Designing a nanobody against a four-helix bundle protein from Bacillota

How can a binder grip a helical surface where glutamates, lysines and glutamines surround a few hydrophobic side chains? Covering a polar group strips away its water, a cost that hydrogen bonds, salt bridges or close packing must repay. That is the problem posed by this site on a four-helix bundle protein from Bacillota, and the binder facing it is a nanobody. None of these binders has been made or assayed, so every structure and outcome is computed.

Target sequence: MSESLVIKDFRTLKVWQKANALEQEIGELVKGFPSHEQYRLTDQLIRASRSIGANIAEGNTQLFVKRELFHANSALGSAGECRNHLLTAYQNDYINREQYDAFDKKLIEIIKMLFGYIKVLKSNSDNESDAATNW

Starting nanobody: DVQLQASGGGSVQAGGSLRLSCVASQNISSFFTVGWYRQVPGSQRERVALIIVSSPYYAGSVEGRFTISRDNAKNSIYLQMNNLKPEDSAVYYCRAIDGPIYWGQGTQVTVSS

Predicted structure:
């Protein structure tokens, strides 16, 4: 463990800020879905969108890089799930093409930011292994 | 950092009309969601009208009477309010989302019977 422990603030992470904004926008978008989807597609999309930010926050609080990697990868999976549910909404005409394209583009942006974040975390994890073997 | 300036409130008799304007300090063409909320003292802010990308959405209580629009060239969001009722009296706030959420200051609308 390093010299000190500090409480990290995940709200300063740009990827978290983007995920949180998308979650709020999805919350507004689903209000236009038919009521029969309330416990189906609406619920699934809300849950998936919330999980992106939740996994980023959970990972950011971890003390070990390996655990942070796990949660960052989980956030990536949740972003993919969101893309699937948005496509389903579009295929059912709950959202139009402009809405689908705009939301999907935002999710692709989040995924790209997560790729960069994971790449950095993997580099740090490899360096820790190397340091441990250099006795 | 985006600043939103709302205007166009005032007093009007029931059945009258008002047009609210909200001017942003920078280009808003990329903002996913823009809209109007209102608040009666002692209550939480409630959604009145939104544009999500290209589609407008309205609260049931104002549908058919209010029209939201945006003019990206003027960095402006509008709310045309027709056939106003006393229950429409509130402070109206504009809101925009581009990652962060931005709120304008309120503009008072008062509808007398």
């Amino acid at each position: 463990m390093s010299e000190s422990l500090v409480i990290k603030d995940f709200r300063t992470l740009k990827v978290w800020q983007k995920a949180n904004a998308l979650e709020q926008e999805i919350g507004e978008l689903v209000k236009g879905f038919p009521s029969h989807e309330q416990y189906r597609l609406t619920d699934q999309l809300i849950r998936a969108s919330r999980s992106i930010g939740a996994n980023i926050a959970e990972g950011n609080t971890q003390l070990f890089v390996k655990r942070e990697l796990f949660h960052a990868n989980s956030a990536l999976g949740s972003a993919g799930e969101c893309r699937n549910h948005l496509l389903t909404a579009y295929q059912n005409d709950y959202i139009n093409r402009e809405q689908y394209d705009a939301f999907d583009k935002k999710l692709i942006e989040i995924i790209k930011m997560l790729f960069g974040y994971i790449k950095v975390l993997k580099s740090n994890s490899d360096n820790e292994s190397d340091a441990a073997t250099n006795w | 950092d985006v600043q939103l300036q709302a205007s166009g409130g005032g007093s009007v008799q029931a059945g009258g009309s008002l047009r609210l304007s909200c001017v942003a300090s920078q280009n808003i063409s990329s903002f996913f969601t823009v809209g109007w909320y209102r608040q009666v003292p002692g209550s939480q802010r409630e959604r009145v009208a939104l544009i999500i990308v290209s589609s407008p959405y309205y609260a049931g209580s104002v549908e058919g009477r209010f029209t939201i629009s945006r003019d990206n060239a003027k960095n402006s969001i509008y709310l045309q309010m027709n056939n106003l009722k006393p229950e429409d009296s509130a402070v109206y706030y504009c809101r925009a989302i581009d990652g962060p959420i931005y709120w304008g200051q309120g503009t008072q609308v008062t509808v007398s019977s």

Numbering runs sequentially along each chain and follows no antibody scheme. In the starting model, the nanobody's CDR1 loop rests Phe32 against target Glu25, Ala102, Phe103 and Lys106. CDR2 covers the target around Glu28, Leu29 and Gln99, while CDR3 reaches Gln24 and Glu25. Each mutant is made from the best design so far and compared with it.

1. What does Pro100Asn do in CDR3? Result: It is predicted to improve binding and is carried forward. The proline has no lasting contact with the target, and the asparagine only grazes target Gln17 and Ala21. The gains lie elsewhere: binder Thr33 packs against target Glu25, binder Tyr37 hydrogen-bonds to Glu28, and binder Ile97 meets Ala21. Removing proline's backbone constraint may let the nanobody settle more closely.

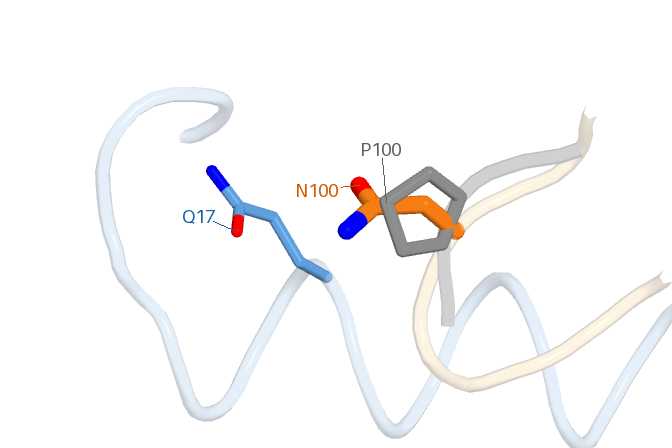
Pro100Asn near target Gln17, with the old side chain gray, the new one orange and target residues blue. In every panel, a dashed line is a polar contact in that particular model; the description keeps to bonds found in a majority of the models.

2. How does Ile101Asp, next along CDR3, fare? Result: The calculation strongly disfavors it. The isoleucine lies against target Gln24, whereas the mutant yields no reliable bound arrangement. Aspartate is shorter and costly to remove from water, so it is probably a poor replacement for that nonpolar contact.

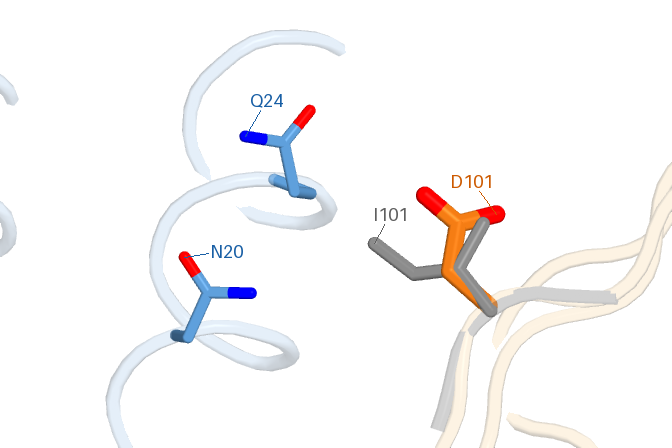
Ile101Asp overlaid on the earlier design's pose, with target Asn20 and Gln24.

3. What follows from Leu50Trp in CDR2? Result: This mutant ranks lower. Leucine packs against target Glu28, but tryptophan finds no stable partner, and the contacts that Thr33, Tyr37 and Ile97 gained in the first mutant disappear. The large ring may disturb how the whole binding face sits.

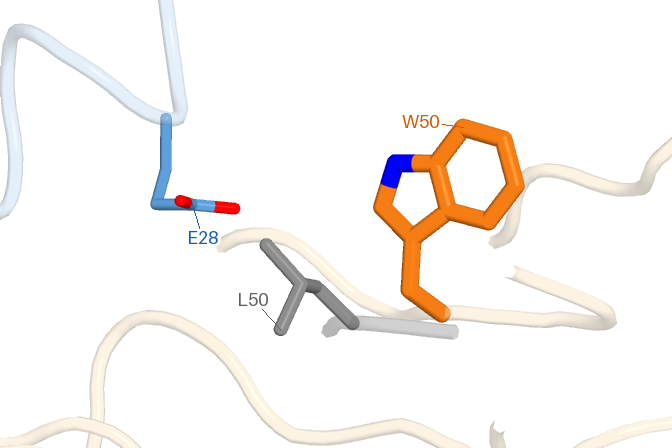
Leu50Trp beside target Glu28.

4. What happens with Gly99Asp in CDR3? Result: The substitution is predicted to strengthen binding, and it joins Pro100Asn in the best design so far. Glycine only brushes target Gln17, Lys18 and Ala21. Aspartate packs against Lys18 and forms a salt bridge with it. It also comes near the like charge of target Glu109, but the attraction apparently outweighs that repulsion.

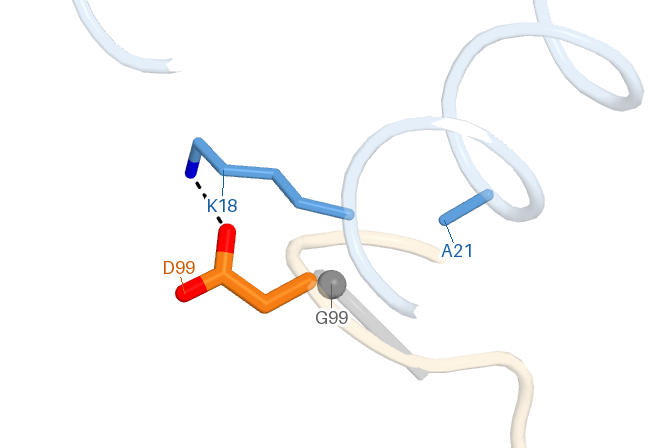
Gly99Asp with target Lys18 and Ala21.

5. What is the effect of Leu50Tyr in CDR2? Result: The mutant is expected to be a much weaker binder. Where leucine rests on target Glu28, tyrosine leaves the complex without a dependable model. Its hydroxyl could in principle bond to a glutamate, but taken with tryptophan, the outcome suggests that a large aromatic ring fits badly here.

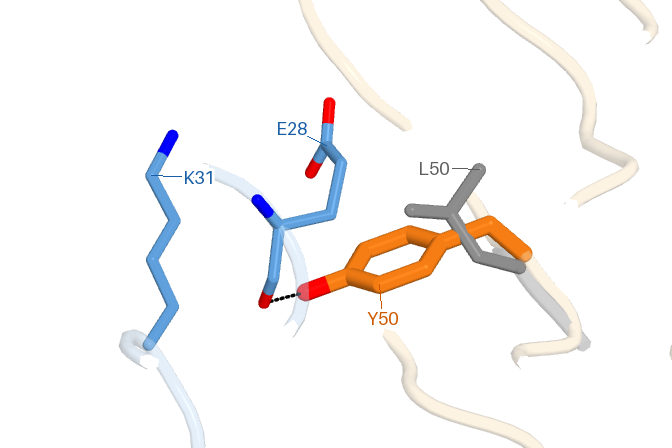
Leu50Tyr with target Glu28 and Lys31.

6. Does Ser54Gly in CDR2 make a difference? Result: Predicted binding is essentially unchanged, and serine stays. Its hydrogen bond to target Glu98 is lost, and glycine makes no lasting contact in its place. A hydrogen bond may be worth little when water can serve both partners equally well.

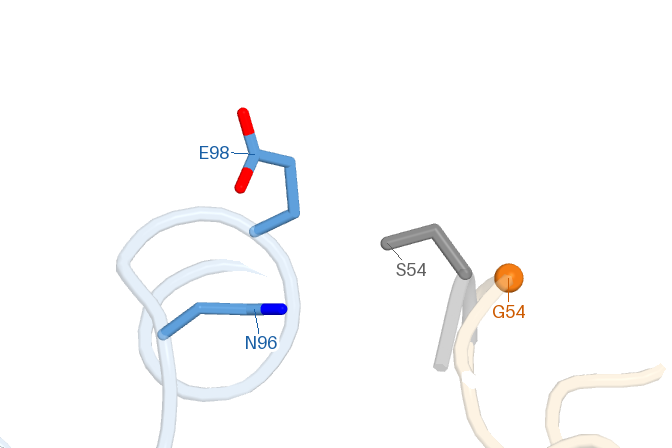
Ser54Gly near target Asn96 and Glu98.

7. What about Phe31Lys in CDR1? Result: It is predicted to impair binding severely. Phenylalanine has no persistent contact with the target, yet with lysine the complex cannot be modelled confidently. The contacts do not explain this. The ring might support the loop's shape, or the new positive charge might be unwelcome near the target's lysines.

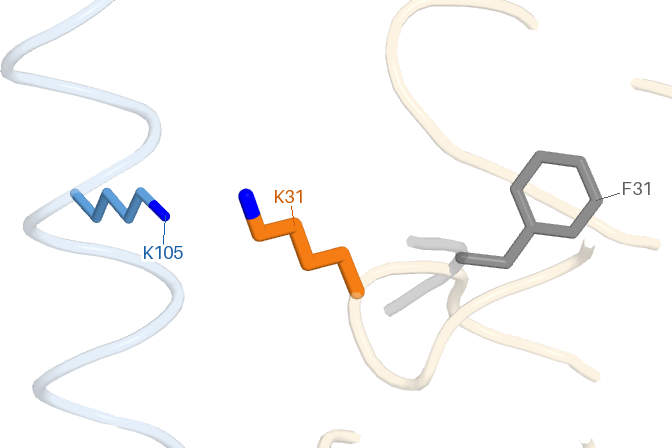
Phe31Lys superimposed on the earlier design's pose, with target Lys105.

8. How does Arg95Tyr, at the base of CDR3, compare? Result: It ranks far lower. Arginine hydrogen-bonds to target Gln24 and forms a salt bridge with Glu28, and no trustworthy placement emerges for the mutant. Tyrosine is neutral and rigid, so it probably cannot stand in for a flexible, charged side chain that serves both partners.

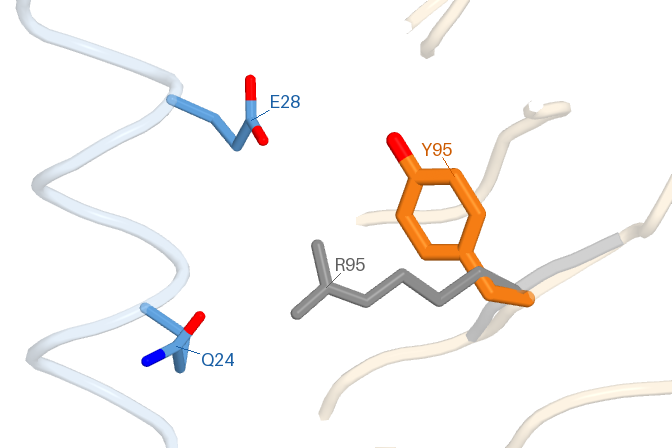
Arg95Tyr overlaid on the earlier design's pose, with target Gln24 and Glu28.

9. What does Ile97Trp bring to CDR3? Result: Binding is predicted to weaken sharply. Isoleucine fits against target Ala21 and Glu25, while the tryptophan mutant has no convincing bound structure. Alanine's small side chain lets a partner come close to the helix, and an indole ring may be too bulky for that approach.

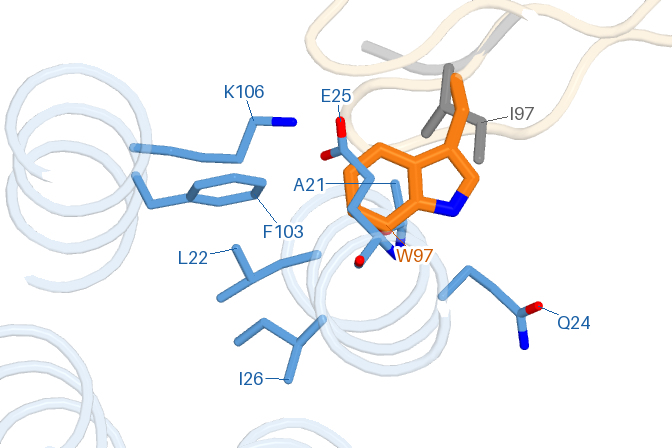
Ile97Trp placed on the earlier design's pose, among target Ala21, Gln24, Glu25, Phe103 and Lys106.

10. What comes of Phe32Ser in CDR1? Result: The calculation strongly favors it, and it is kept alongside Pro100Asn+Gly99Asp. In the preceding design, phenylalanine packs against target Ala102 and Lys106. Serine instead hydrogen-bonds to Glu25 and Lys106, and the binder's framework residue Arg47 gains a hydrogen bond to the backbone of target Glu28. A small hydroxyl can both donate and accept hydrogen bonds, which likely suits this pair of opposite charges better than a ring does.

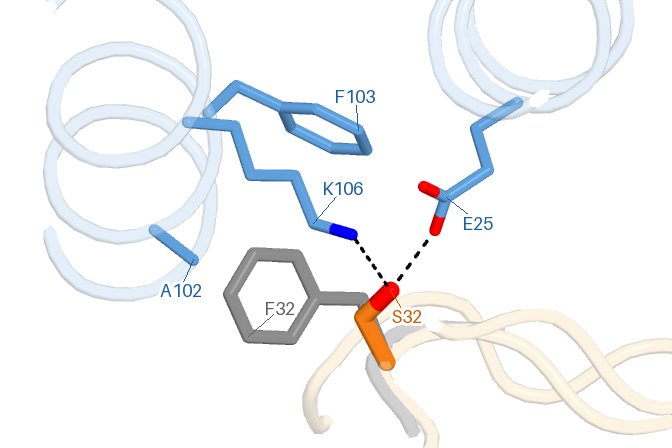
Phe32Ser with target Glu25, Ala102, Phe103 and Lys106.

11. Where does Leu50Val in CDR2 leave the design? Result: It ranks about level, so leucine is retained. The shorter valine only skims target Glu28, and binder Val53 loses its packing against Ala102, at little apparent cost. Position 50 seems to tolerate a smaller aliphatic side chain more readily than a large aromatic one.

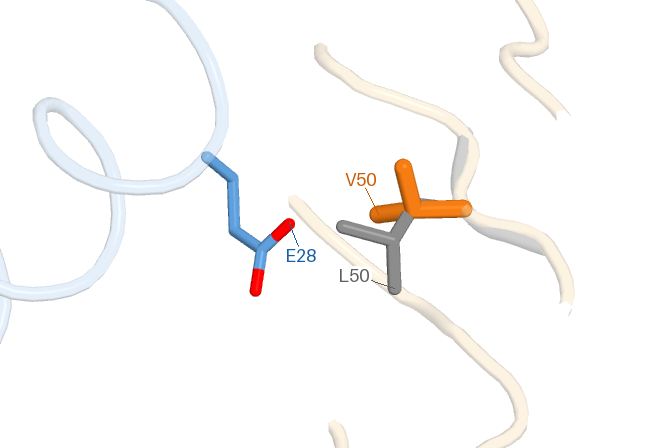
Leu50Val beside target Glu28.

12. What is the outcome of Ile52Gln in CDR2? Result: A much weaker binder is expected. Isoleucine packs against target Glu28, Leu29 and Phe103, and makes a backbone hydrogen bond to Gln99. Glutamine still meets Leu29 and Phe103 and bonds to the backbone of Glu25, but the other contacts go. Binder Val53 also loses Gln99 and Ala102, and binder Arg95 loses Gln24. A polar amide on this hydrophobic patch probably unsettles the surrounding interface.

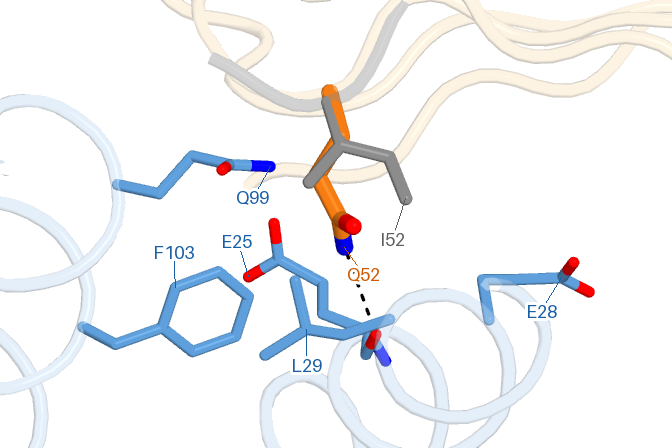
Ile52Gln with target Glu25, Glu28, Leu29, Gln99 and Phe103.

13. How does the design respond to Asp99Gln in CDR3? Result: The change is predicted to weaken binding. Glutamine still packs against target Lys18 and removes the like-charge pairing with Glu109, but it cannot form the salt bridge. Since aspartate ranks above both glycine and glutamine, its negative charge is the likely source of the advantage.

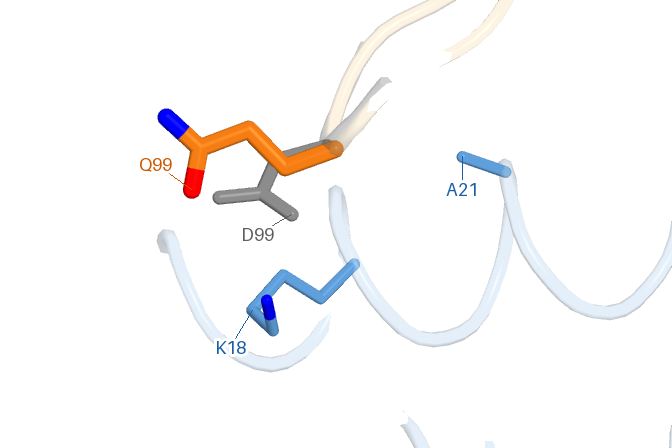
Asp99Gln with target Lys18 and Ala21.

14. Does Val53Ile in CDR2 alter the picture? Result: The calculation shows no clear preference, and valine remains. Both side chains pack against target Glu98, Gln99 and Ala102, so the extra carbon finds no new partner. Binder Asp99 is no longer close to target Glu109, but this brings no evident benefit.

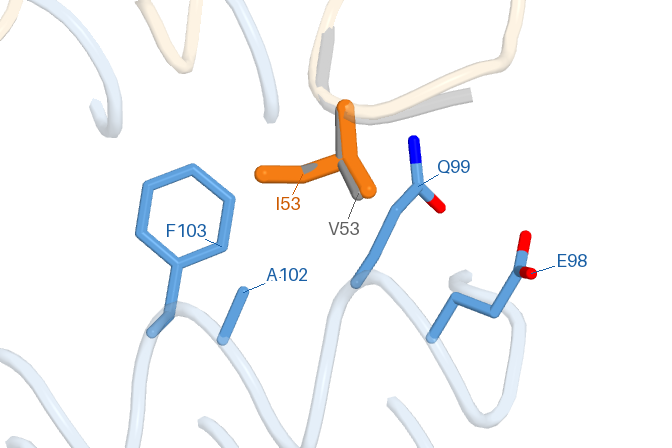
Val53Ile with target Glu98, Gln99, Ala102 and Phe103.

15. What does Ser32Tyr do in CDR1? Result: It is heavily disfavored by the calculation. Serine bonds to target Glu25 and Lys106, whereas tyrosine gives no reliable complex. Tyrosine also has a hydroxyl, but holds it at the far end of a ring. With phenylalanine also ranking well below serine, small size appears to matter here.

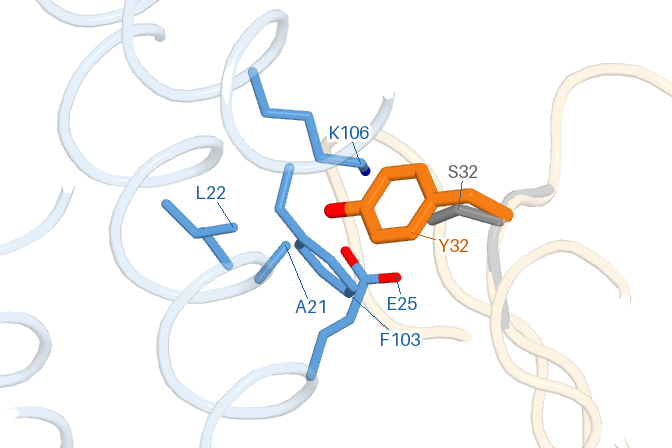
Ser32Tyr overlaid on the earlier design's pose, with target Ala21, Leu22, Glu25, Phe103 and Lys106.

16. And Ile97Ser in CDR3? Result: This substitution is predicted to impair binding greatly. Isoleucine packs against target Ala21 and Glu25, and with serine the nanobody cannot be placed with confidence. Avoiding bulk is evidently not enough, and the position probably needs nonpolar surface to fill the space against the helix.

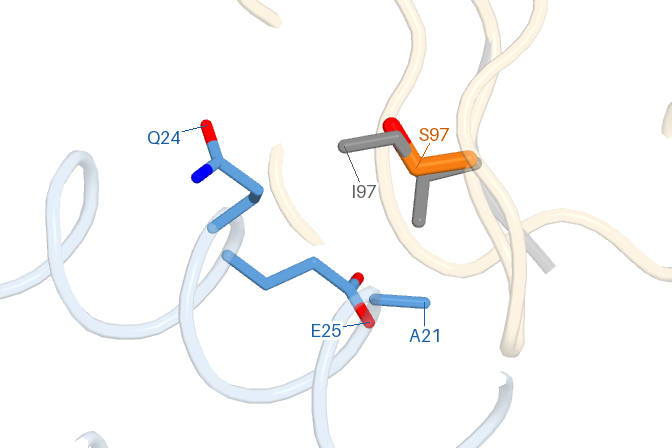
Ile97Ser superimposed on the earlier design's pose, with target Ala21, Gln24 and Glu25.

17. How does Arg95Gln in CDR3 turn out? Result: The mutant ranks far below the best design so far. Arginine engages target Gln24 and Glu28, while glutamine produces no credible bound model. Glutamine is flexible and can hydrogen-bond, but it is shorter and, like tyrosine, uncharged. Together the two mutants point to arginine's charge and reach, without separating them.

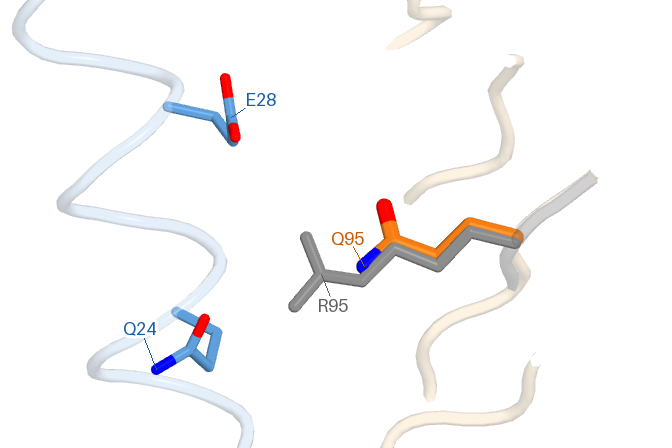
Arg95Gln placed on the earlier design's pose, with target Gln24 and Glu28.

18. What results from Ile97Tyr in CDR3? Result: Binding is predicted to be much weaker. Tyrosine keeps isoleucine's contact with target Glu25 but trades Ala21 for Gln24. Meanwhile, binder Arg95 loses both its hydrogen bond to Gln24 and its salt bridge with Glu28, perhaps because the ring crowds it out. Alongside tryptophan and serine, this suggests a need for a medium-sized aliphatic side chain.

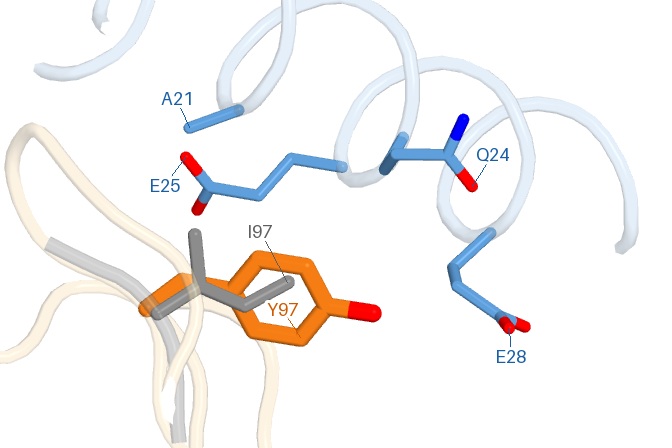
Ile97Tyr with target Ala21, Gln24, Glu25 and Glu28.

The best design overall is Phe32Ser+Gly99Asp+Pro100Asn. It is expected to be a much stronger binder than the starting nanobody, and its interface is modelled with confidence.

Final nanobody: DVQLQASGGGSVQAGGSLRLSCVASQNISSFSTVGWYRQVPGSQRERVALIIVSSPYYAGSVEGRFTISRDNAKNSIYLQMNNLKPEDSAVYYCRAIDDNIYWGQGTQVTVSS

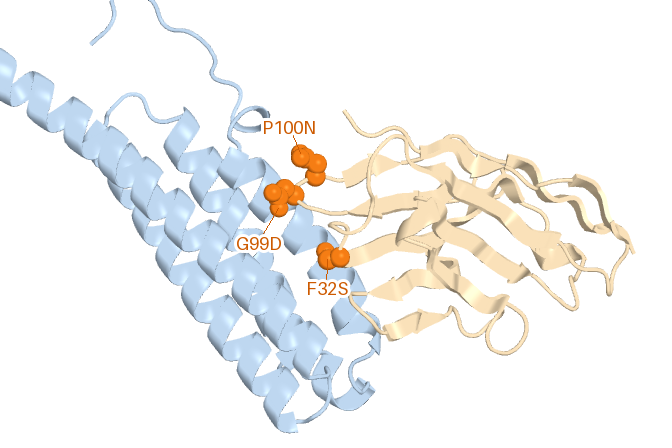
The whole final complex, with the target pale blue, the binder pale orange and the side chains that differ from the start as orange spheres.

What, then, does this target want from a binder? The predictions favor aliphatic packing combined with well-placed polar partners. On the nanobody, Ile52 covers the target's Leu29 and Phe103, Ile97 fits against Ala21 and Glu25, and Ile101 lies against Ala21 and Gln24. Positions 50 and 53 allow some latitude, accepting leucine or valine and valine or isoleucine, respectively.

For the target's charges, the predictions favor a small hydroxyl at binder position 32 to link Glu25 and Lys106, an arginine at 95 to reach Gln24 and Glu28, and an acid at 99 to pair with Lys18. Binder Thr33, Tyr37, Arg47, Ser55 and Tyr57 add hydrogen bonds in the model, though none was varied. Asparagine is preferred to proline at 100, probably for its effect on the loop.

The calculations argue against large aromatic rings at binder positions 32, 50 and 97, polar replacements for the isoleucines at 52, 97 and 101, and loss of the charge at 95 or 99. They also disfavor replacing Phe31 with lysine, even though that residue makes no lasting contact with the target.